Client: A phenylalanine sits just ahead of two methionines in a loop of my target, a PAAR domain-containing protein from Ralstonia.

The target sequence is MRRNFLKKGDGSTVGAEVLEGEETCTHNGTALAFIGAKVYCHACKTVGLIAAQGPRWPDFMMEKEQALEGDVCICKCQPPPIMIASQNDSFQSFEHHELAALGFGESSNPLRTALSATRHFNACSSYDEQAHLVSAALEGIPYYIETEDGRTFSGRVPANGLLPRIDTQGEEPYTVLWGDEALAKQTEAQA

My starting minibinder is SAYKELYRKYWFIRQGERGGEGWHRLSSREKRRLLRKFKRDVRRDGRRLSRREKRIIKRDLRRMMRYSPRKDPSVEEVAEEVEREFDQ

Predicted structure:
């Protein structure tokens, strides 16, 4: 099981932007995010903070703890939105016996668990739609995307974590459904 | 600053900008090689750091070693050599 590092600019299940990171520690030139880093939440239009959840190794950067995909954004949203990494080549990894030693079950990825369950999330706007659709931790999770102009894109997240690119004429809103809600929509469209 | 420069070298050992494997997945041989390289950097630049800055890097190094899933006394010995280098 992998938990990708969050970095400045990363989003959430409801639309967000990580506002800060540790400039000494980067991924491809972008500062890595940390627990307590500020996040602008587009859904509730407030500045929240990244809070830890789930299995983790204690990784620190200049006295700040590494933030991981699946951590939460503490903002006005209820339930708290879940943070999504924009990259998949810098991560913490866990073998089954390591998860057991940490007190977690076999499927302990917080983001995958939240999106696979009955929980439903809608993204209402995006500043960079392509950047928000990259996560290998979501492999196999159903998605359904509908643009304002009526185009639809559906399937399951591929192994590389890349969803189809969606051409927009500027900042157009779109709807993203995940998990059971996406499957229901896909089944409806096929009928 | 000298602190940020040395911390970047520590961070490169741990993850690097092109990471993916991270410290925890390296072989003992590779871990020792990287720690010895970092020891040389500490010898060269460590005197420019404050007592607090040295303590921060040493603490983070100890945490990285403590949470390694495969403990190896030969790697721990080299990590202790790095820590002692800060005390010179």
């Amino acid at each position: 099981m992998r938990r990708n590092f969050l970095k400045k600019g990363d989003g959430s299940t409801v639309g967000a932007e990580v506002l800060e990171g540790e400039e000494t520690c980067t991924h491809n030139g972008t500062a890595l995010a940390f627990i307590g880093a500020k996040v602008y939440c587009h859904a509730c239009k407030t500045v929240g903070l990244i809070a830890a959840q789930g299995p983790r190794w204690p990784d620190f950067m200049m006295e700040k703890e590494q933030a991981l995909e699946g951590d939460v954004c503490i903002c006005k949203c209820q339930p708290p939105p879940i943070m999504i990494a924009s990259q998949n080549d810098s991560f913490q990894s866990f073998e089954h016996h390591e998860l057991a030693a940490l007190g977690f079950g076999e499927s302990s990825n917080p983001l995958r668990t939240a999106l696979s369950a009955t929980r439903h999330f809608n993204a209402c706007s995006s500043y960079d739609e392509q950047a928000h659709l990259v996560s290998a931790a979501l492999e196999g999770i159903p998605y359904y995307i509908e643009t304002e102009d009526g185009r639809t894109f559906s399937g399951r997240v591929p192994a590389n974590g890349l969803l189809p690119r969606i051409d927009t004429q500027g900042e157009e809103p779109y709807t993203v459904l995940w998990g059971d809600e996406a499957l229901a929509k896909q089944t409806e469209a096929q009928a | 600053s000298a602190y940020k420069e040395l911390y970047r070298k520590y961070w490169f050992i741990r993850q690097g900008e092109r990471g993916g494997e991270g410290w925890h997945r390296l072989s003992s041989r590779e871990k020792r090689r990287l720690l010895r390289k970092f020891k040389r950097d500490v010898r060269r630049d460590g005197r420019r750091l404050s007592r607090r800055e040295k303590r921060i890097i040493k603490r983070d190094l100890r945490r990285m070693m403590r949470y390694s899933p495969r403990k190896d006394p030969s790697v721990e010995e080299v990590a202790e050599e790095v820590e002692r280098e800060f005390d010179q």

Consultant: Every structure and binding effect here is inferred by computation, not observed. The binder's first and third helices meet that loop, around target Phe60, Met61 and Met62. Each mutant is built on and compared with the template, the best design so far.

Client: What does K4H+Y7R+R25V do?

Consultant: It is predicted to impair binding greatly, leaving no reliable pose. In the template, binder Tyr7 rests against target Thr24, Cys25 and both methionines, and hydrogen-bonds to the loop's backbone. A charged arginine probably suits that largely nonpolar patch poorly, though the other swaps may contribute.

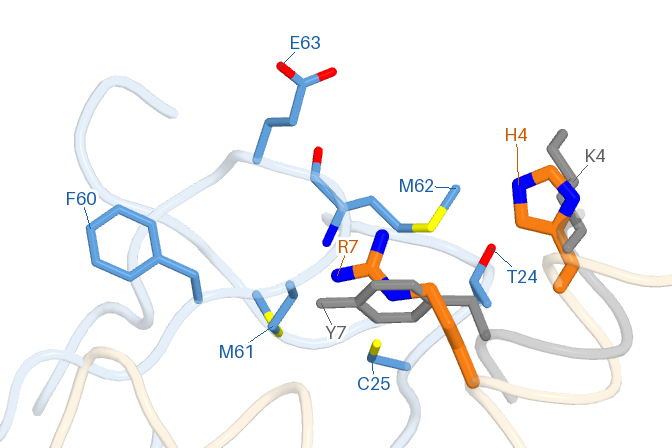
Y7R and K4H near target Thr24, Phe60 and Met62, with old side chains gray, new ones orange and target residues blue. Throughout, dashed lines are the polar contacts of just the one model drawn; the description keeps to bonds found in a majority of the models.

Client: And G19I+R25L+D60K+R63D?

Consultant: This is expected to be a much weaker binder, with no dependable placement. Leucine cannot keep binder Arg25's hydrogen bond to target Ser93, and aspartate may be too short to replace binder Arg63 against target Phe60.

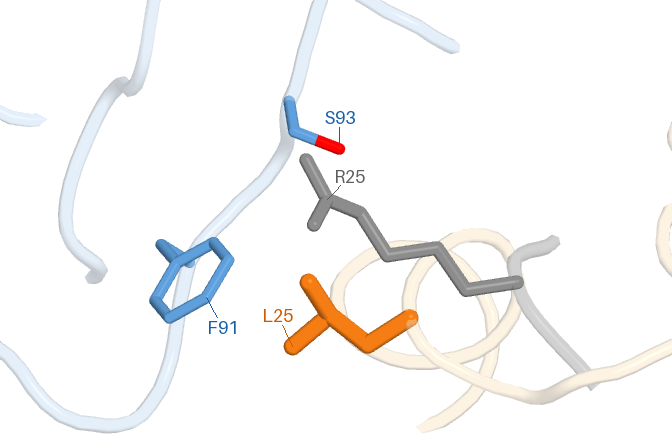
R25L near target Phe91 and Ser93.

Client: What about Y7W+R59Q?

Consultant: The pair is predicted to impair binding. Binder Trp7 keeps tyrosine's neighbors but loses the hydrogen bonds to the backbone of target Phe60 and Met62. Binder Gln59 also gives up a faint contact with target Glu63, so either swap could be responsible.

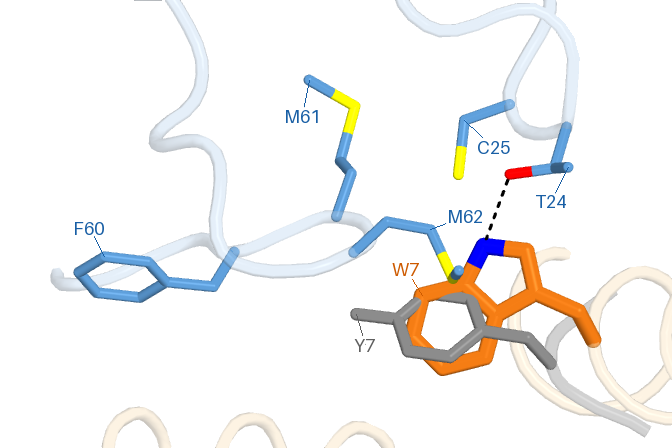
Y7W beside target Thr24, Cys25, Phe60, Met61 and Met62.

Client: How does K4S+R14M fare?

Consultant: A much weaker binder is expected, and its pose is uncertain. On the first helix, binder Lys4 only grazes target Thr24 and Met62, while Arg14 forms a salt bridge to target Asp59 that methionine cannot make. Their effects cannot be separated.

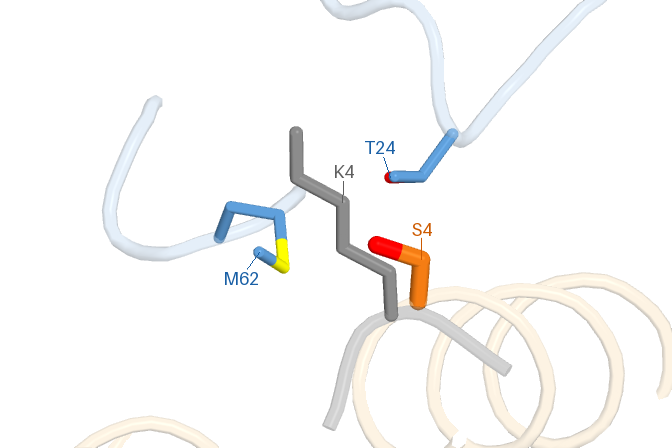
K4S near target Thr24 and Met62.

Client: And W11L+G19S?

Consultant: It is predicted to impair binding. Binder Trp11 covers target Cys25, Leu32 and Met61, whereas leucine holds no lasting contact, and the binder shifts. The broad ring probably supplies reach that leucine lacks, although binder Ser19 also loses glycine's marginal contacts.

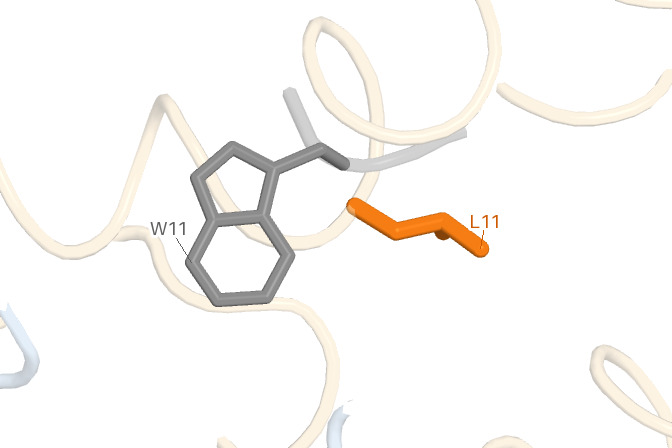
W11L, with no target residue close enough to be drawn.

Client: What happens with R14Y+Q15V+D60L?

Consultant: That mutant is expected to be a far weaker binder, without a trustworthy pose. It removes the charge paired with target Asp59, shortens the side chain lying against target Phe5, and puts leucine near target Glu63. Any of these might matter.

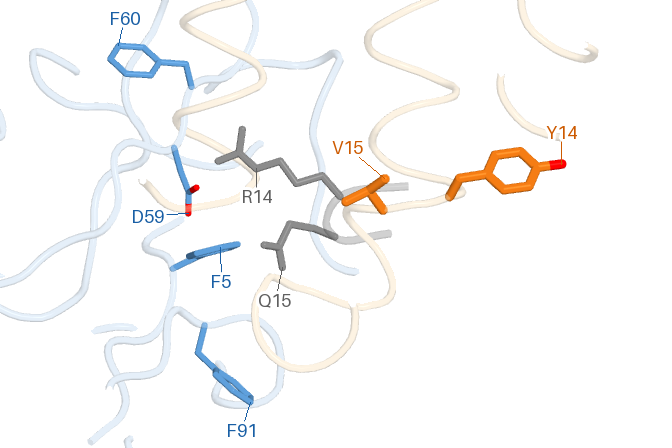
Q15V and R14Y near target Phe5, Asp59 and Phe60.

Client: What about Y10F+H24Y+I56R?

Consultant: It is predicted to improve binding and becomes the template. In the binder's loop, His24 only brushes target Trp57, but Tyr24 lies against Trp57 and Pro58 and hydrogen-bonds to the proline's backbone. On the third helix, binder Arg56 keeps isoleucine's contact with target Glu63 and adds a salt bridge. Binder Arg25 also gains one with target Glu95, while binder Phe10 has no stable contact. Better ring packing and charge pairing plausibly share the credit.

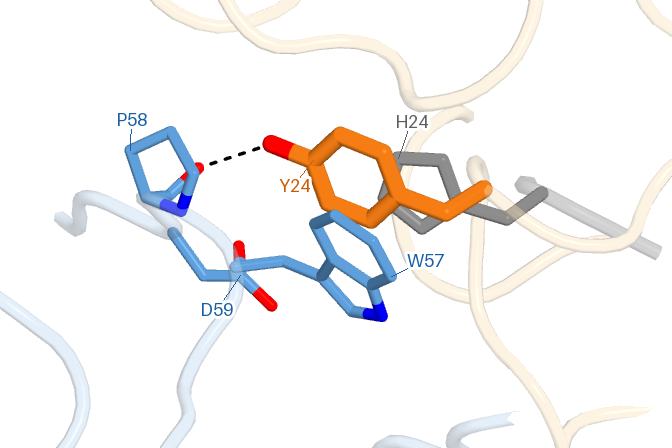
H24Y beside target Trp57, Pro58 and Asp59.

Client: And R8H+G19K+R25Y+R59Y?

Consultant: These swaps are predicted to impair binding severely, and no pose is convincing. Three binder arginines disappear: Arg8 hydrogen-bonds to target Thr24 and Thr26, Arg25 pairs with target Glu95 and Glu98, and Arg59 with target Glu63. Neutral tyrosines presumably serve those acidic partners poorly.

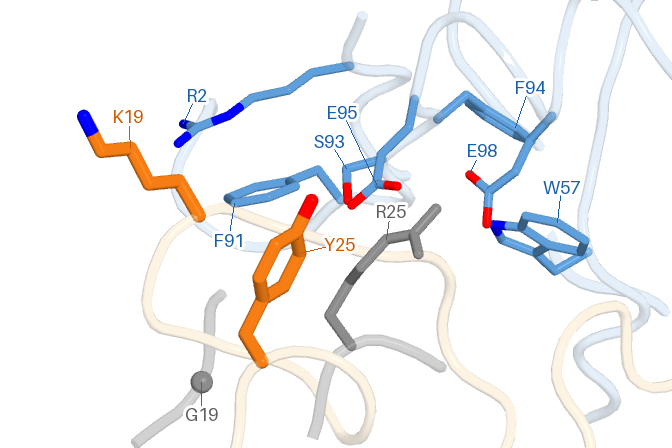
R25Y and G19K near target Ser93, Glu95 and Glu98.

Client: How does Q15M+R56K+D60L fare?

Consultant: It is expected to be a much weaker binder. Binder Met15 sits more closely against target Phe5, Lys56 keeps the salt bridge to target Glu63 but loses arginine's packing, and binder Leu60 stays peripheral. Such modest changes do not explain so large a drop.

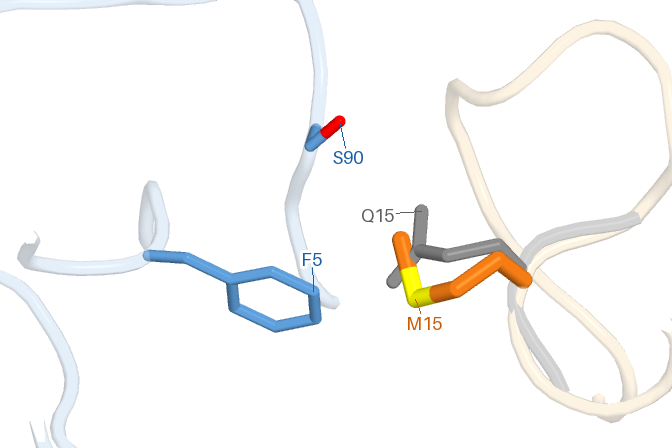
Q15M near target Phe5 and Ser90.

Client: What does Y3L+R14Q+D41E+P73G do?

Consultant: A stronger binder is expected, so this becomes the template. Binder Leu3 keeps the nonpolar contact with target Met62. Binder Gln14 lets go of target Asp59 and Phe60, but binder Arg18 and Trp23 take up Asp59, suggesting that Arg14 is replaceable here. Binder Trp11 gains a hydrogen bond to target Thr26's backbone, while binder Tyr7 and Gly20 lose their bonds to the target backbone. Binder positions 41 and 73 make no lasting contact, and no single swap can be credited.

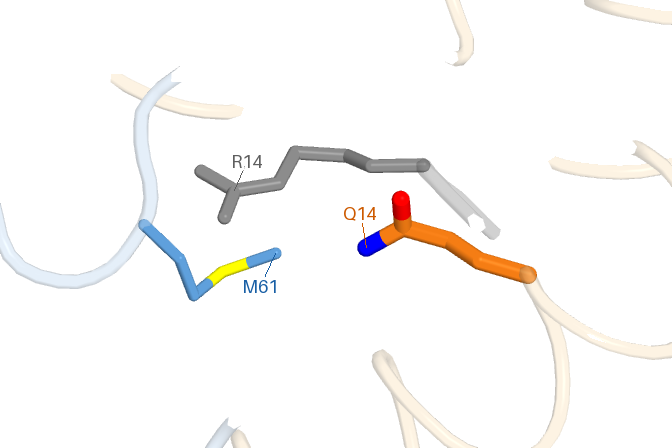
R14Q near target Met61.

Client: And K4L+R8K+E21Y+M64Y?

Consultant: It is predicted to impair binding greatly, with no reliable placement. Binder Lys4 and Arg8 both lean on target Thr24, and binder Glu21 lies against target Phe91 while hydrogen-bonding to Ser93. A bulky tyrosine may fit badly along that strand.

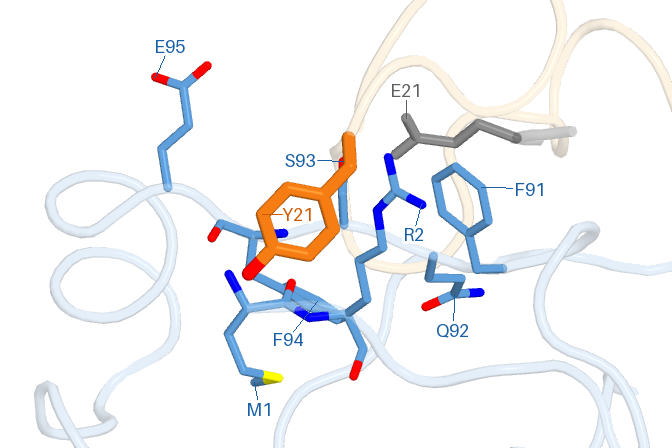
E21Y near target Phe91, Gln92 and Ser93.

Client: What about Y7F+Y24N+R59L+Y67A?

Consultant: This is expected to be a far weaker binder. Binder Leu59 forfeits the salt bridge to target Glu63, Ala67 no longer reaches target Trp57, and Phe7 leaves target Thr24. Binder Asn24 gains a hydrogen bond to target Pro58 but loses target Gln92. The loss of both charge and aromatic surface probably adds up.

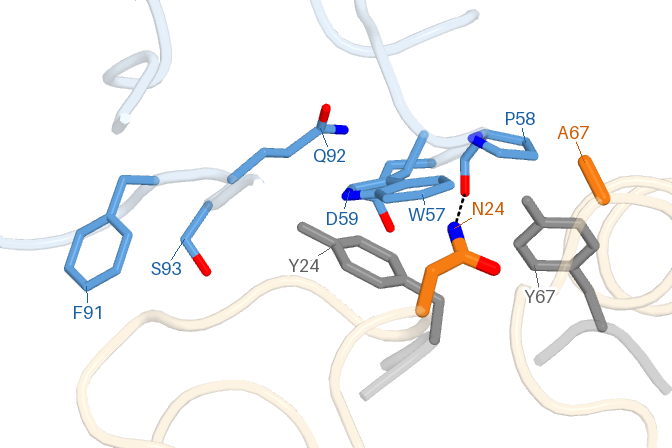
Y24N and Y67A near target Trp57, Pro58 and Gln92.

Client: How about Y7F+D60K+Y67W+P69W?

Consultant: The combination is predicted to impair binding, despite removing binder Asp60's like charge near target Glu63. The binder shifts: its Trp67 meets target Met62 and Glu63 instead of Trp57 and Pro58, and its Trp69 loses proline's contact with target Trp57. The larger rings may not fit the earlier arrangement.

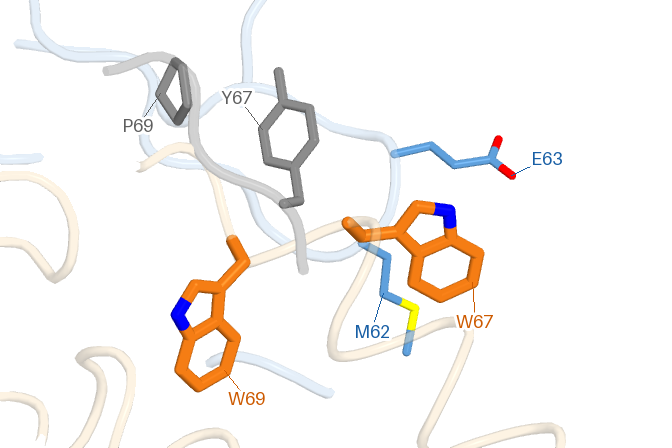
Y67W and P69W with target Met62 and Glu63.

Client: And F12R+K39A?

Consultant: It is predicted to improve binding greatly and becomes the template. Neither position, on the binder's first and second helices, steadily touches the target before or after, so the effect appears indirect. Binder Tyr7 and Phe10 now meet target Phe60, and binder Lys4 reaches target Met62. Meanwhile, binder Arg63 leaves Phe60, and the bonds from binder Arg18 and Trp23 to target Asp59 vanish. Closer nonpolar packing may outweigh those losses.

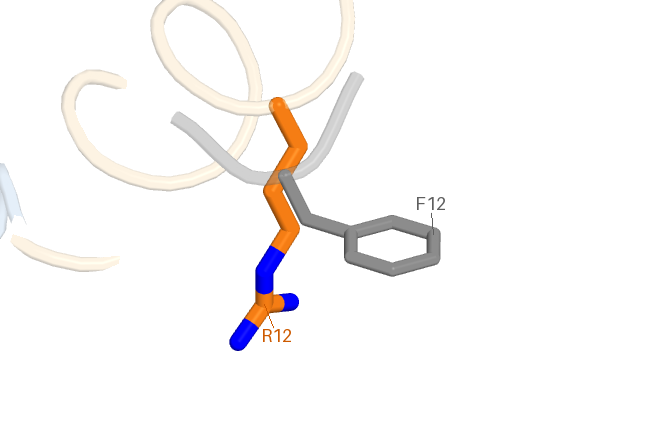
F12R, with no target residue close enough to be drawn.

Client: What happens with L3I+F10Y+L61F?

Consultant: A much weaker binder is expected. Binder Ile3 still touches target Met62, but binder Tyr10, Phe61 and Tyr7 all lose their packing against target Phe60. The added hydroxyl or extra bulk may disturb the pocket around that ring.

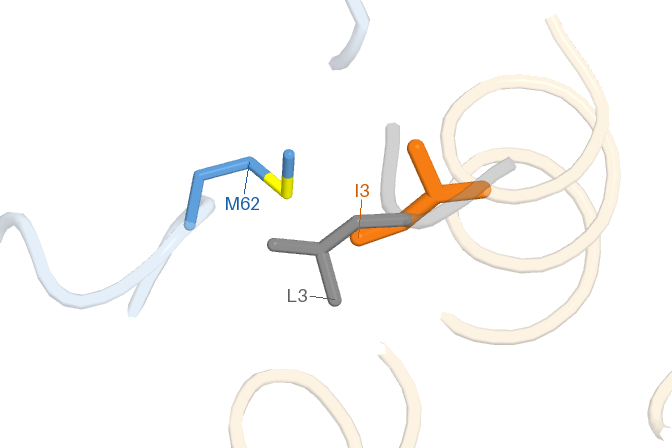
L3I beside target Met62.

Client: Which design is best overall?

Consultant: The one carrying Y3L+Y10F+F12R+R14Q+H24Y+K39A+D41E+I56R+P73G, expected to be a much stronger binder than the start.

Its sequence is SALKELYRKFWRIQQGERGGEGWYRLSSREKRRLLRKFAREVRRDGRRLSRREKRRIKRDLRRMMRYSPRKDGSVEEVAEEVEREFDQ

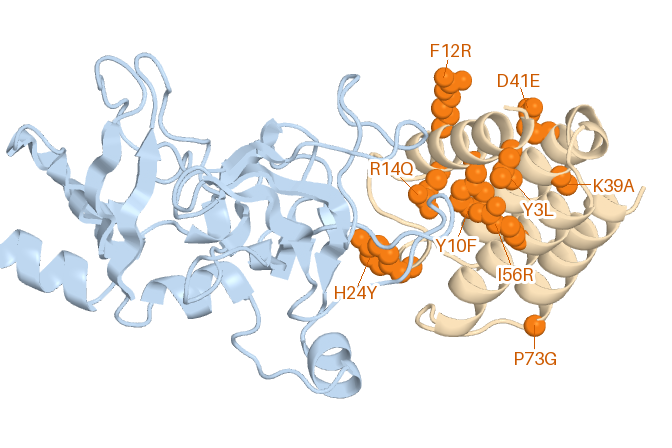
The final complex, with the target pale blue, the binder pale orange and side chains that differ from the start as orange spheres.

Client: So what does this target want?

Consultant: The predictions favor a nonpolar pocket around target Phe60, lined by binder Tyr7, Phe10, Phe38, Ile57, Leu61 and Met64. They favor rings nearby: binder Trp11 against target Cys25 and Leu32, and binder Tyr24 and Tyr67 against target Trp57 and Pro58. At the polar edges, they favor binder Arg56 and Arg59 facing target Glu63, binder Arg25 facing target Glu95 and Glu98, and binder Glu21 hydrogen-bonding to target Ser93.

Because the swaps come in groups, single-position lessons remain inferences. Still, the predictions argue against removing those charges, shrinking those rings or crowding the pocket that holds target Phe60.